The target is YceD, the bacterial large ribosomal RNA subunit accumulation protein.

Target sequence: MSYGPLPKKIEPRKLAEWETALAGTAAIAAMPRLASNLVTDEGVVDVDLQFAKDEQNLCILTGHAHGSVLMTCQRCLEPVKVDVNAEFNLAVALTDEQAKHLPRSYDPLIIETDEIELLPVIEDELMLSLPLVPYHDDCSIQTSFGDAETARTQEEKPNPFSVLAQLKKADKS

Starting nanobody sequence: QLQLVESGGGLVQAGGSMRLSCAASRNLSNYPMGWHRQAPGKQRELVAKIKDGVPSYADSVKGRFTISRDNTKNTVYLQMNSLKVEDTAVYYCAALDMADFESYWGQGTQVTVSS

In silico complex, binder last:
């Protein structure tokens, strides 16, 4: 497996014929559709891809992309860290009609030309891996109790990432 | 112009051995190079490749075939041992340019394994 910069453009069928592996990082800022779902476009996602032909001689792309992103918590409206883990299990199809006949174990990758851009493919799978309703594991829509530690226990643990508009500053915990 | 020229094919009995050679017209040490084969009525398949000195093999040939590269002679070899009738195919040498993903192919050499 080769680790290095990911190519911007690829030919999936040629890569599958050579059973090529690609590994590297993708900047979130280079994936604007993904970034539009996030609080910030800072950061990278680690990507590992394997092209191959399967038993039926279909050109397939398998692999993983993983990283951490910030989304808006739908409970407290503050940023929440979301770990993303996209899995690739795609089969190349040249037309919508061919895609309809792919084995149901694959998602189709429809290509109209031999050459395509790689990042949009990665971006699509990452977007599918985002939670529909992100929220902190332990947060509340109101927290105006004073120090109800005298009474509450609900859980003051390692501080979640505290964020008051400065999400790029890592807090110390 | 890049040219790849295979040699070494022919007829061999099952259980026998054969060595294919592929001479390149220029230095391809930075290119993945490999051997693909196409049996009658089947699609071409990757048999063995070598990239950055690391070989890899199709499951059907592991333990029987060995790919090696001599960069001083710009030559890639495929040593095929314990040959089976199902290894009968046209064998193609190929190189992959990782910059633009173009493949360069030799003319092919017939390997026929008889029982």
């Amino acid at each position: 497996m080769s680790y290095g910069p990911l190519p911007k453009k690829i030919e999936p069928r040629k890569l599958a014929e050579w059973e090529t592996a690609l590994a590297g990082t993708a900047a979130i800022a280079a994936m604007p559709r993904l970034a539009s779902n996030l609080v910030t476009d800072e950061g990278v996602v680690d990507v590992d891809l394997q092209f191959a032909k399967d038993e039926q001689n279909l050109c397939i792309l398998t692999g993983h992309a993983h990283g951490s992103v910030l989304m808006t918590c739908q409970r407290c409206l503050e940023p929440v860290k979301v770990d993303v883990n996209a899995e690739f299990n795609l089969a190349v199809a040249l037309t919508d009609e061919q895609a309809k006949h792919l084995p149901r174990s694959y998602d189709p990758l429809i290509i109209e030309t031999d050459e395509i851009e790689l990042l949009p493919v990665i971006e699509d799978e990452l977007m599918l891996s985002l939670p529909l309703v992100p929220y902190h594991d332990d947060c509340s829509i109101q927290t105006s109790f004073g120090d109800a530690e005298t009474a509450r226990t609900q859980e003051e643990k390692p501080n979640p990432f505290s964020v008051l508009a400065q999400l790029k500053k890592a807090d110390k915990s | 112009q890049l040219q790849l020229v295979e040699s070494g094919g022919g007829l061999v009995q099952a259980g026998g051995s054969m060595r294919l050679s592929c001479a390149a017209s220029r230095n391809l040490s930075n290119y993945p190079m490999g051997w693909h084969r196409q049996a009658p009525g089947k699609q071409r398949e990757l048999v063995a490749k070598i990239k950055d000195g690391v070989p890899s093999y199709a499951d059907s040939v592991k333990g029987r075939f060995t790919i090696s590269r001599d960069n001083t002679k710009n030559t890639v070899y495929l040593q095929m041992n314990s040959l089976k009738v199902e290894d009968t195919a046209v064998y193609y040498c190929a190189a992959l340019d990782m910059a633009d993903f173009e493949s360069y192919w030799g003319q092919g050499t017939q390997v026929t394994v008889s029982s």

Every verdict on binding here was computed from predicted structures, and nothing was measured.

The first step made two changes to the binder, G34N in CDR1 and A95M in CDR3. Gly34 and Ala95 both grazed the target's Trp18. The variant was predicted to bind far less tightly than the starting design, which remained the incumbent. It had no reliable bound structure to inspect, though one or both larger side chains may have crowded the tryptophan.

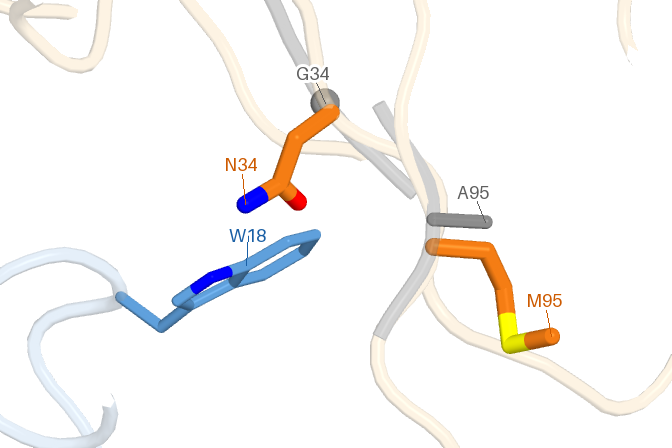
G34N and A95M beside the target's Trp18, with old side chains in gray, new ones in orange and target residues in blue. Each close-up shows one of several predicted models, with close polar atoms joined by dashes; the description keeps to bonds found in a majority of the models.

Next, A95M was paired with F101E, replacing a CDR3 phenylalanine that rested against the target's Ile10 and Leu15. In predicted binding, the advantage went to the incumbent. The variant could not be placed on the target with confidence. A charged glutamate would be an awkward neighbor for those hydrophobic residues, but the methionine may also have contributed.

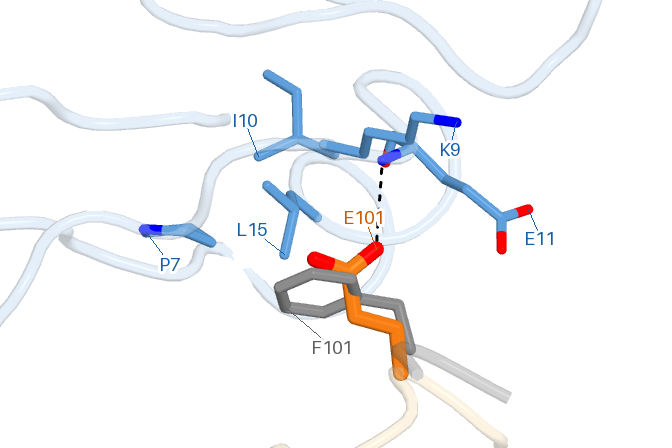
F101E with the target's Pro7, Lys9, Ile10, Glu11 and Leu15.

The third step combined A94Y and F101S. The binder's Ala94 sat against the target's Trp18, while Phe101 covered the target's Ile10 and Leu15. With both replaced, binding was expected to fall sharply relative to the incumbent. No convincing complex emerged. Tyrosine may have been too bulky for its spot, serine too small and polar, or both.

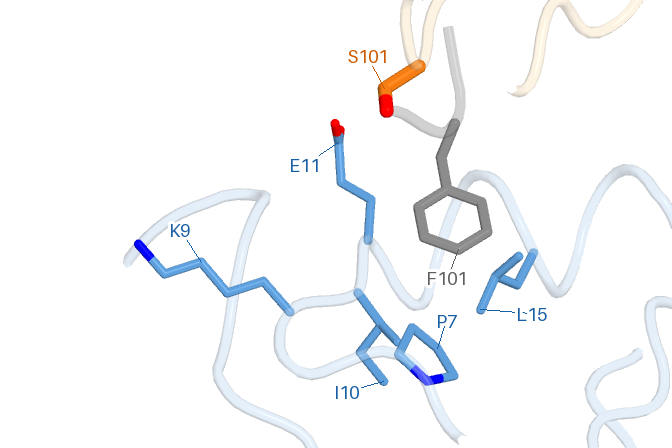
F101S, with the variant laid onto the earlier design's pose, near the target's Pro7, Ile10 and Leu15.

P32Q replaced a CDR1 proline that only brushed the target's Trp18. When it was introduced, predicted binding improved, and the variant became the incumbent. Gln32 packed against the tryptophan, probably because its longer side chain could reach the ring more easily. Nearby, the binder's Lys49 stopped packing against Trp18, and its Phe101 traded the target's Ile10 for Leu22.

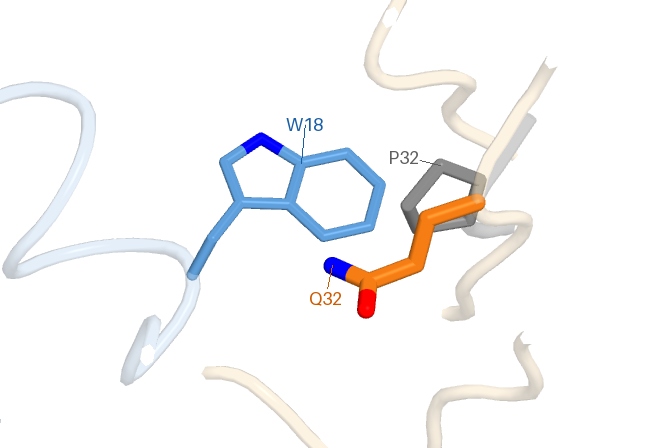
P32Q next to the target's Trp18.

Q32R and F101L then replaced that glutamine on the target's Trp18 and the phenylalanine lying against the target's Pro7, Leu15 and Leu22. Applied to the incumbent, the pair disfavored predicted binding. Arg32 still met Trp18, and Leu101 kept Pro7 and Leu15 but not Leu22. The binder's Ser103 also lost its hydrogen bond to Trp18. This step alone could not show which change was responsible.

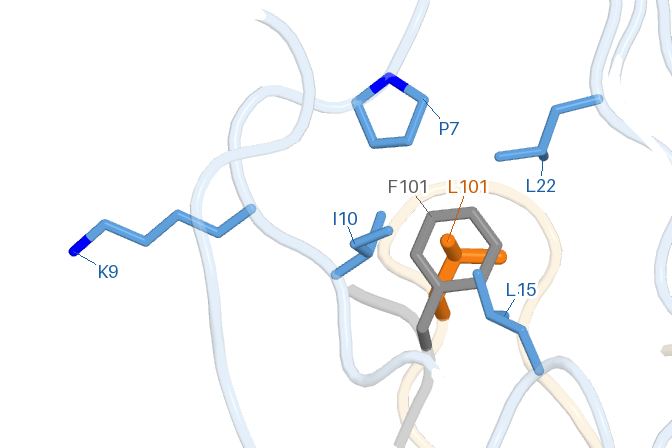
F101L among the target's Pro7, Ile10, Leu15 and Leu22.

The sixth step tried K51Y with S103R. The binder's Lys51, in CDR2, scarcely reached the target's Met1, whereas its Ser103 touched the target's Lys14 and hydrogen-bonded to Trp18. This variant was expected to bind much less tightly than the incumbent, and its position on the target was uncertain. A long, positive arginine beside Lys14 was a plausible problem, although the tyrosine's effect could not be separated out.

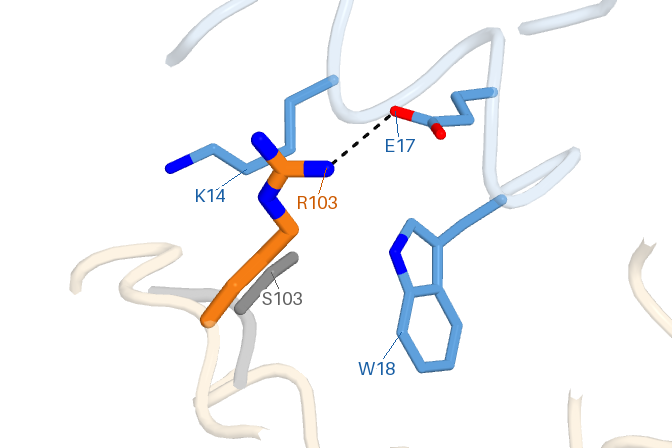
S103R near the target's Lys14, Glu17 and Trp18.

F101T came on its own, removing the ring that lay on the target's Pro7, Leu15 and Leu22. The incumbent came out ahead in computed binding. Thr101 touched the target's Pro7, Ile10 and Leu15 and hydrogen-bonded to the backbone of Glu11, but the binder's Glu102 lost its salt bridge to the target's Lys14. That loss, or thinner hydrophobic cover from a small polar residue, may have outweighed the new bond.

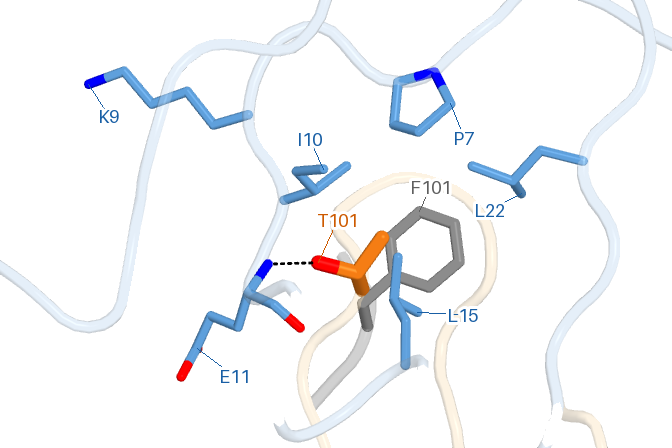
F101T with the target's Pro7, Ile10, Glu11, Leu15 and Leu22.

F101K put a lysine in place of the same ring on the same hydrophobic patch. With this change, binding was expected to decrease relative to the incumbent. Lys101 kept the backbone hydrogen bond that phenylalanine had made to the target's Lys14, but none of the packing, and the binder's His36 came away from the target's Trp18. The patch seemed a poor home for a charge, even on a long side chain.

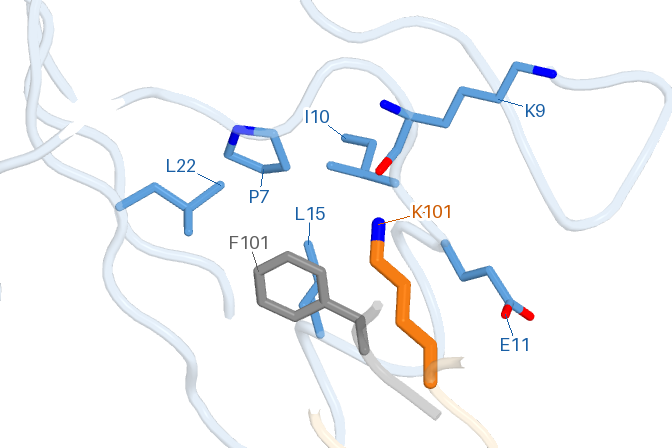
F101K beside the target's Pro7, Lys9, Leu15 and Leu22.

Q32L and A94V altered two binder residues that both leaned on the target's Trp18. When they were introduced into the incumbent, predicted binding declined steeply. There was no dependable bound structure to explain why. Valine's branch may not have fitted where alanine did, or leucine may have been a poor substitute for the slimmer, polar glutamine.

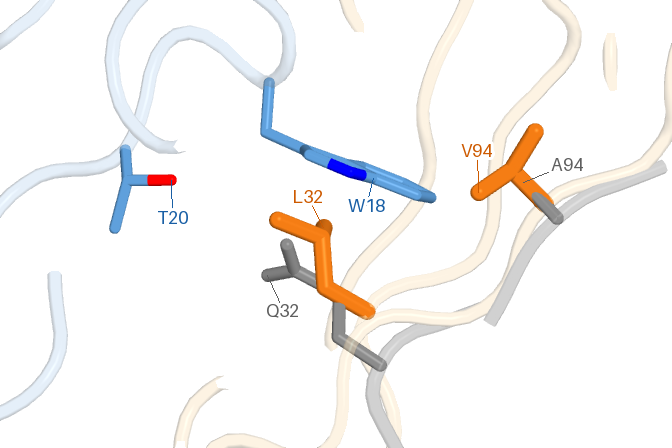
Q32L and A94V near the target's Trp18 and Thr20.

L96W enlarged a CDR3 leucine that also rested on the target's Trp18. Applied to the incumbent, it weakened modelled binding. Trp96 reached the target's Lys14, Leu15 and Trp18, and the binder's Met98 picked up the target's Pro7 and Leu22. However, the binder's Phe101 lost its hold on Pro7, Leu15 and Leu22. The big ring apparently gained its contacts by displacing a useful neighbor.

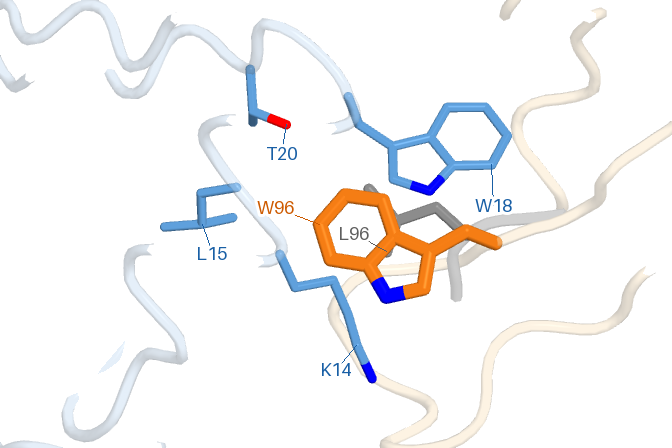
L96W among the target's Lys14, Leu15, Trp18 and Thr20.

V54T changed a CDR2 valine that had no consistent contact with the target. Taken alone, it was predicted to leave binding about as tight as in the incumbent, which stayed in place. Thr54 found no lasting partner either, so this swap between similarly shaped residues probably mattered little to the interface.

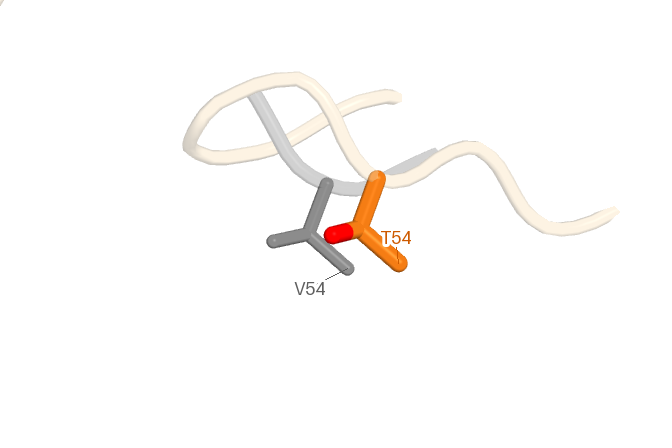
V54T, with no target residue close enough to be drawn.

F101D returned to the phenylalanine on the target's Pro7, Leu15 and Leu22. In predicted binding, the incumbent won by a wide margin. The variant yielded no trustworthy complex. Aspartate is short and costly to strip of water, so it probably offered this hydrophobic patch even less than threonine or lysine had.

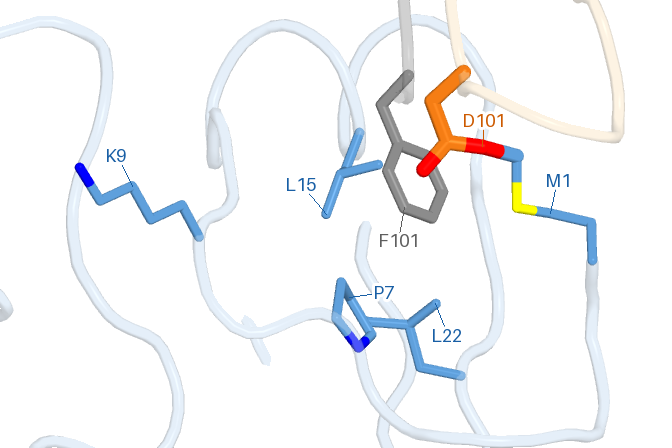
F101D with the target's Met1, Pro7, Lys9, Leu15 and Leu22.

G34K and L96S came next. The binder's Gly34 lay just within reach of the target's Trp18, and its Leu96 pressed against that residue. Once both changes were made, binding was expected to drop far below the incumbent's. No clear binding arrangement was found. Lysine may have added bulk and charge where there was little room, while serine may have removed hydrophobic support.

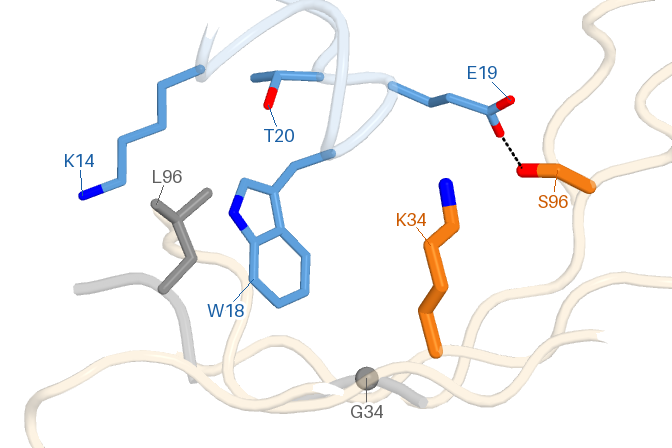
G34K and L96S near the target's Lys14, Trp18, Glu19 and Thr20.

The following step joined G34Y, at the same glycine by the target's Trp18, with E102Q. The binder's Glu102 formed a salt bridge with the target's Lys14 but also sat near the like charge of the target's Glu11. When the pair was introduced, computed binding declined heavily, leaving no reliable contacts to read. Glutamine would remove both the repulsion and the salt bridge, and tyrosine might crowd Trp18, so the cause remained open.

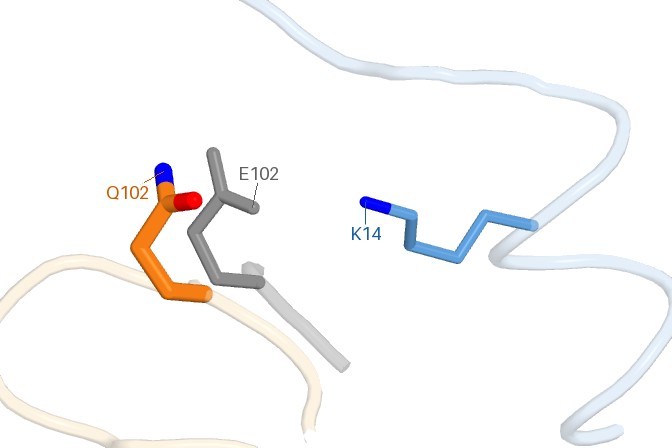
E102Q, with the variant laid onto the earlier design's pose, beside the target's Lys14.

F101L was then tried by itself, replacing the ring on the target's Pro7, Leu15 and Leu22. It favored predicted binding and joined P32Q in a new incumbent. Leu101 held on to Pro7, Leu15 and the backbone hydrogen bond to the target's Lys14. The binder's His36 gained a hydrogen bond to the target's Glu17, while its Ser103 lost the one to Trp18. Leucine may have fitted the patch more comfortably while staying hydrophobic. The result also pointed to Q32R as the liability in the fifth step.

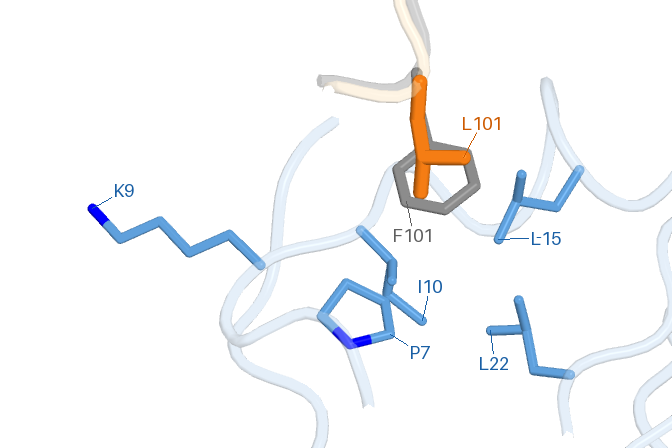
F101L beside the target's Pro7, Lys9, Ile10, Leu15 and Leu22.

L96E and L101F replaced two binder leucines, the first on the target's Trp18 and the second on its Pro7 and Leu15. The predicted advantage in binding lay with the incumbent. Glu96 still touched Trp18 and hydrogen-bonded to the target's Thr20, and Phe101 contacted the target's Pro7, Leu15, Thr20 and Leu22. Undoing the previous gain could have been enough to explain the decline, so the glutamate's own effect was unclear.

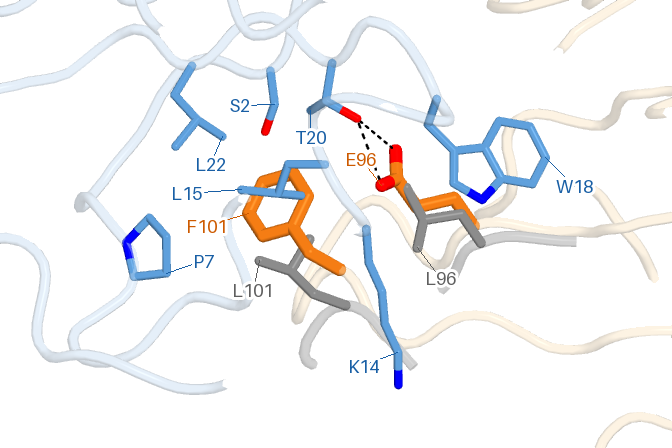
L101F and L96E among the target's Pro7, Leu15, Trp18, Thr20 and Leu22.

V54T then reappeared alongside S103D. The binder's Val54 still had no regular target contact, and its Ser103 rested against the target's Lys14. With both changes in place, binding was expected to increase relative to the incumbent, and both were kept. Asp103 formed a salt bridge with Lys14, hydrogen-bonded to the target's Trp18 and packed against both, although the binder's His36 lost its hydrogen bond to the target's Glu17. Thr54 made no steady contact and had been neutral alone, so the aspartate probably deserved the credit.

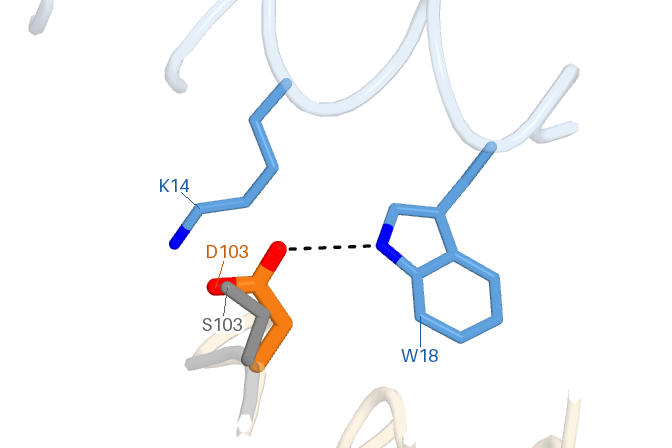
S103D with the target's Lys14 and Trp18.

That variant was the best overall. It carried P32Q, V54T, F101L and S103D, had a confidently modelled interface, and was predicted to bind far better than the starting design.

Final sequence: QLQLVESGGGLVQAGGSMRLSCAASRNLSNYQMGWHRQAPGKQRELVAKIKDGTPSYADSVKGRFTISRDNTKNTVYLQMNSLKVEDTAVYYCAALDMADLEDYWGQGTQVTVSS

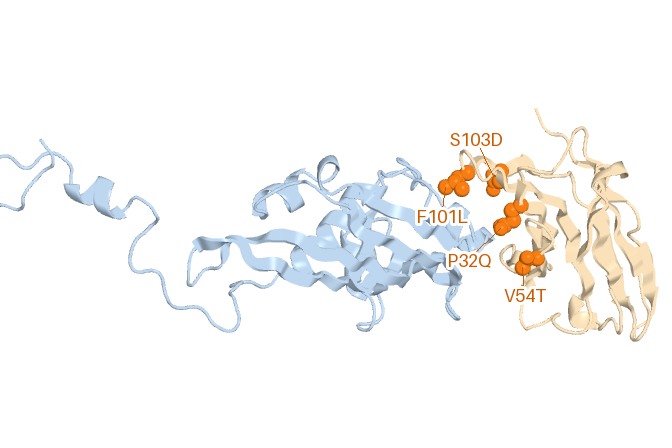
The final complex, with the target in pale blue, the binder in pale orange and the side chains that differ from the start as orange spheres.

For YceD, the predictions favor a binder that surrounds the target's Trp18 without crowding it. Here the binder's Gln32, His36, Leu46, Ala94 and Leu96 did that work. Polar contacts completed the site: the binder's Arg44 paired with the target's Glu17, its Lys49 bonded to the target's backbone at Trp18 and Glu19, and its Gln43 bonded to the target's Lys53. In CDR3, the predictions favor a hydrophobic residue at 101 to cover the target's Pro7 and Leu15, with leucine ahead of phenylalanine. They also favor negative charge beside the target's Lys14, supplied by Glu102 and Asp103.

They argue against charged or small polar residues at binder position 101, tryptophan at 96 and arginine at 32. Keeping the binder's Gly34, Ala94 and Ala95 small also looks prudent, since every variant that enlarged one was predicted to bind worse, though none of those changes was tested alone.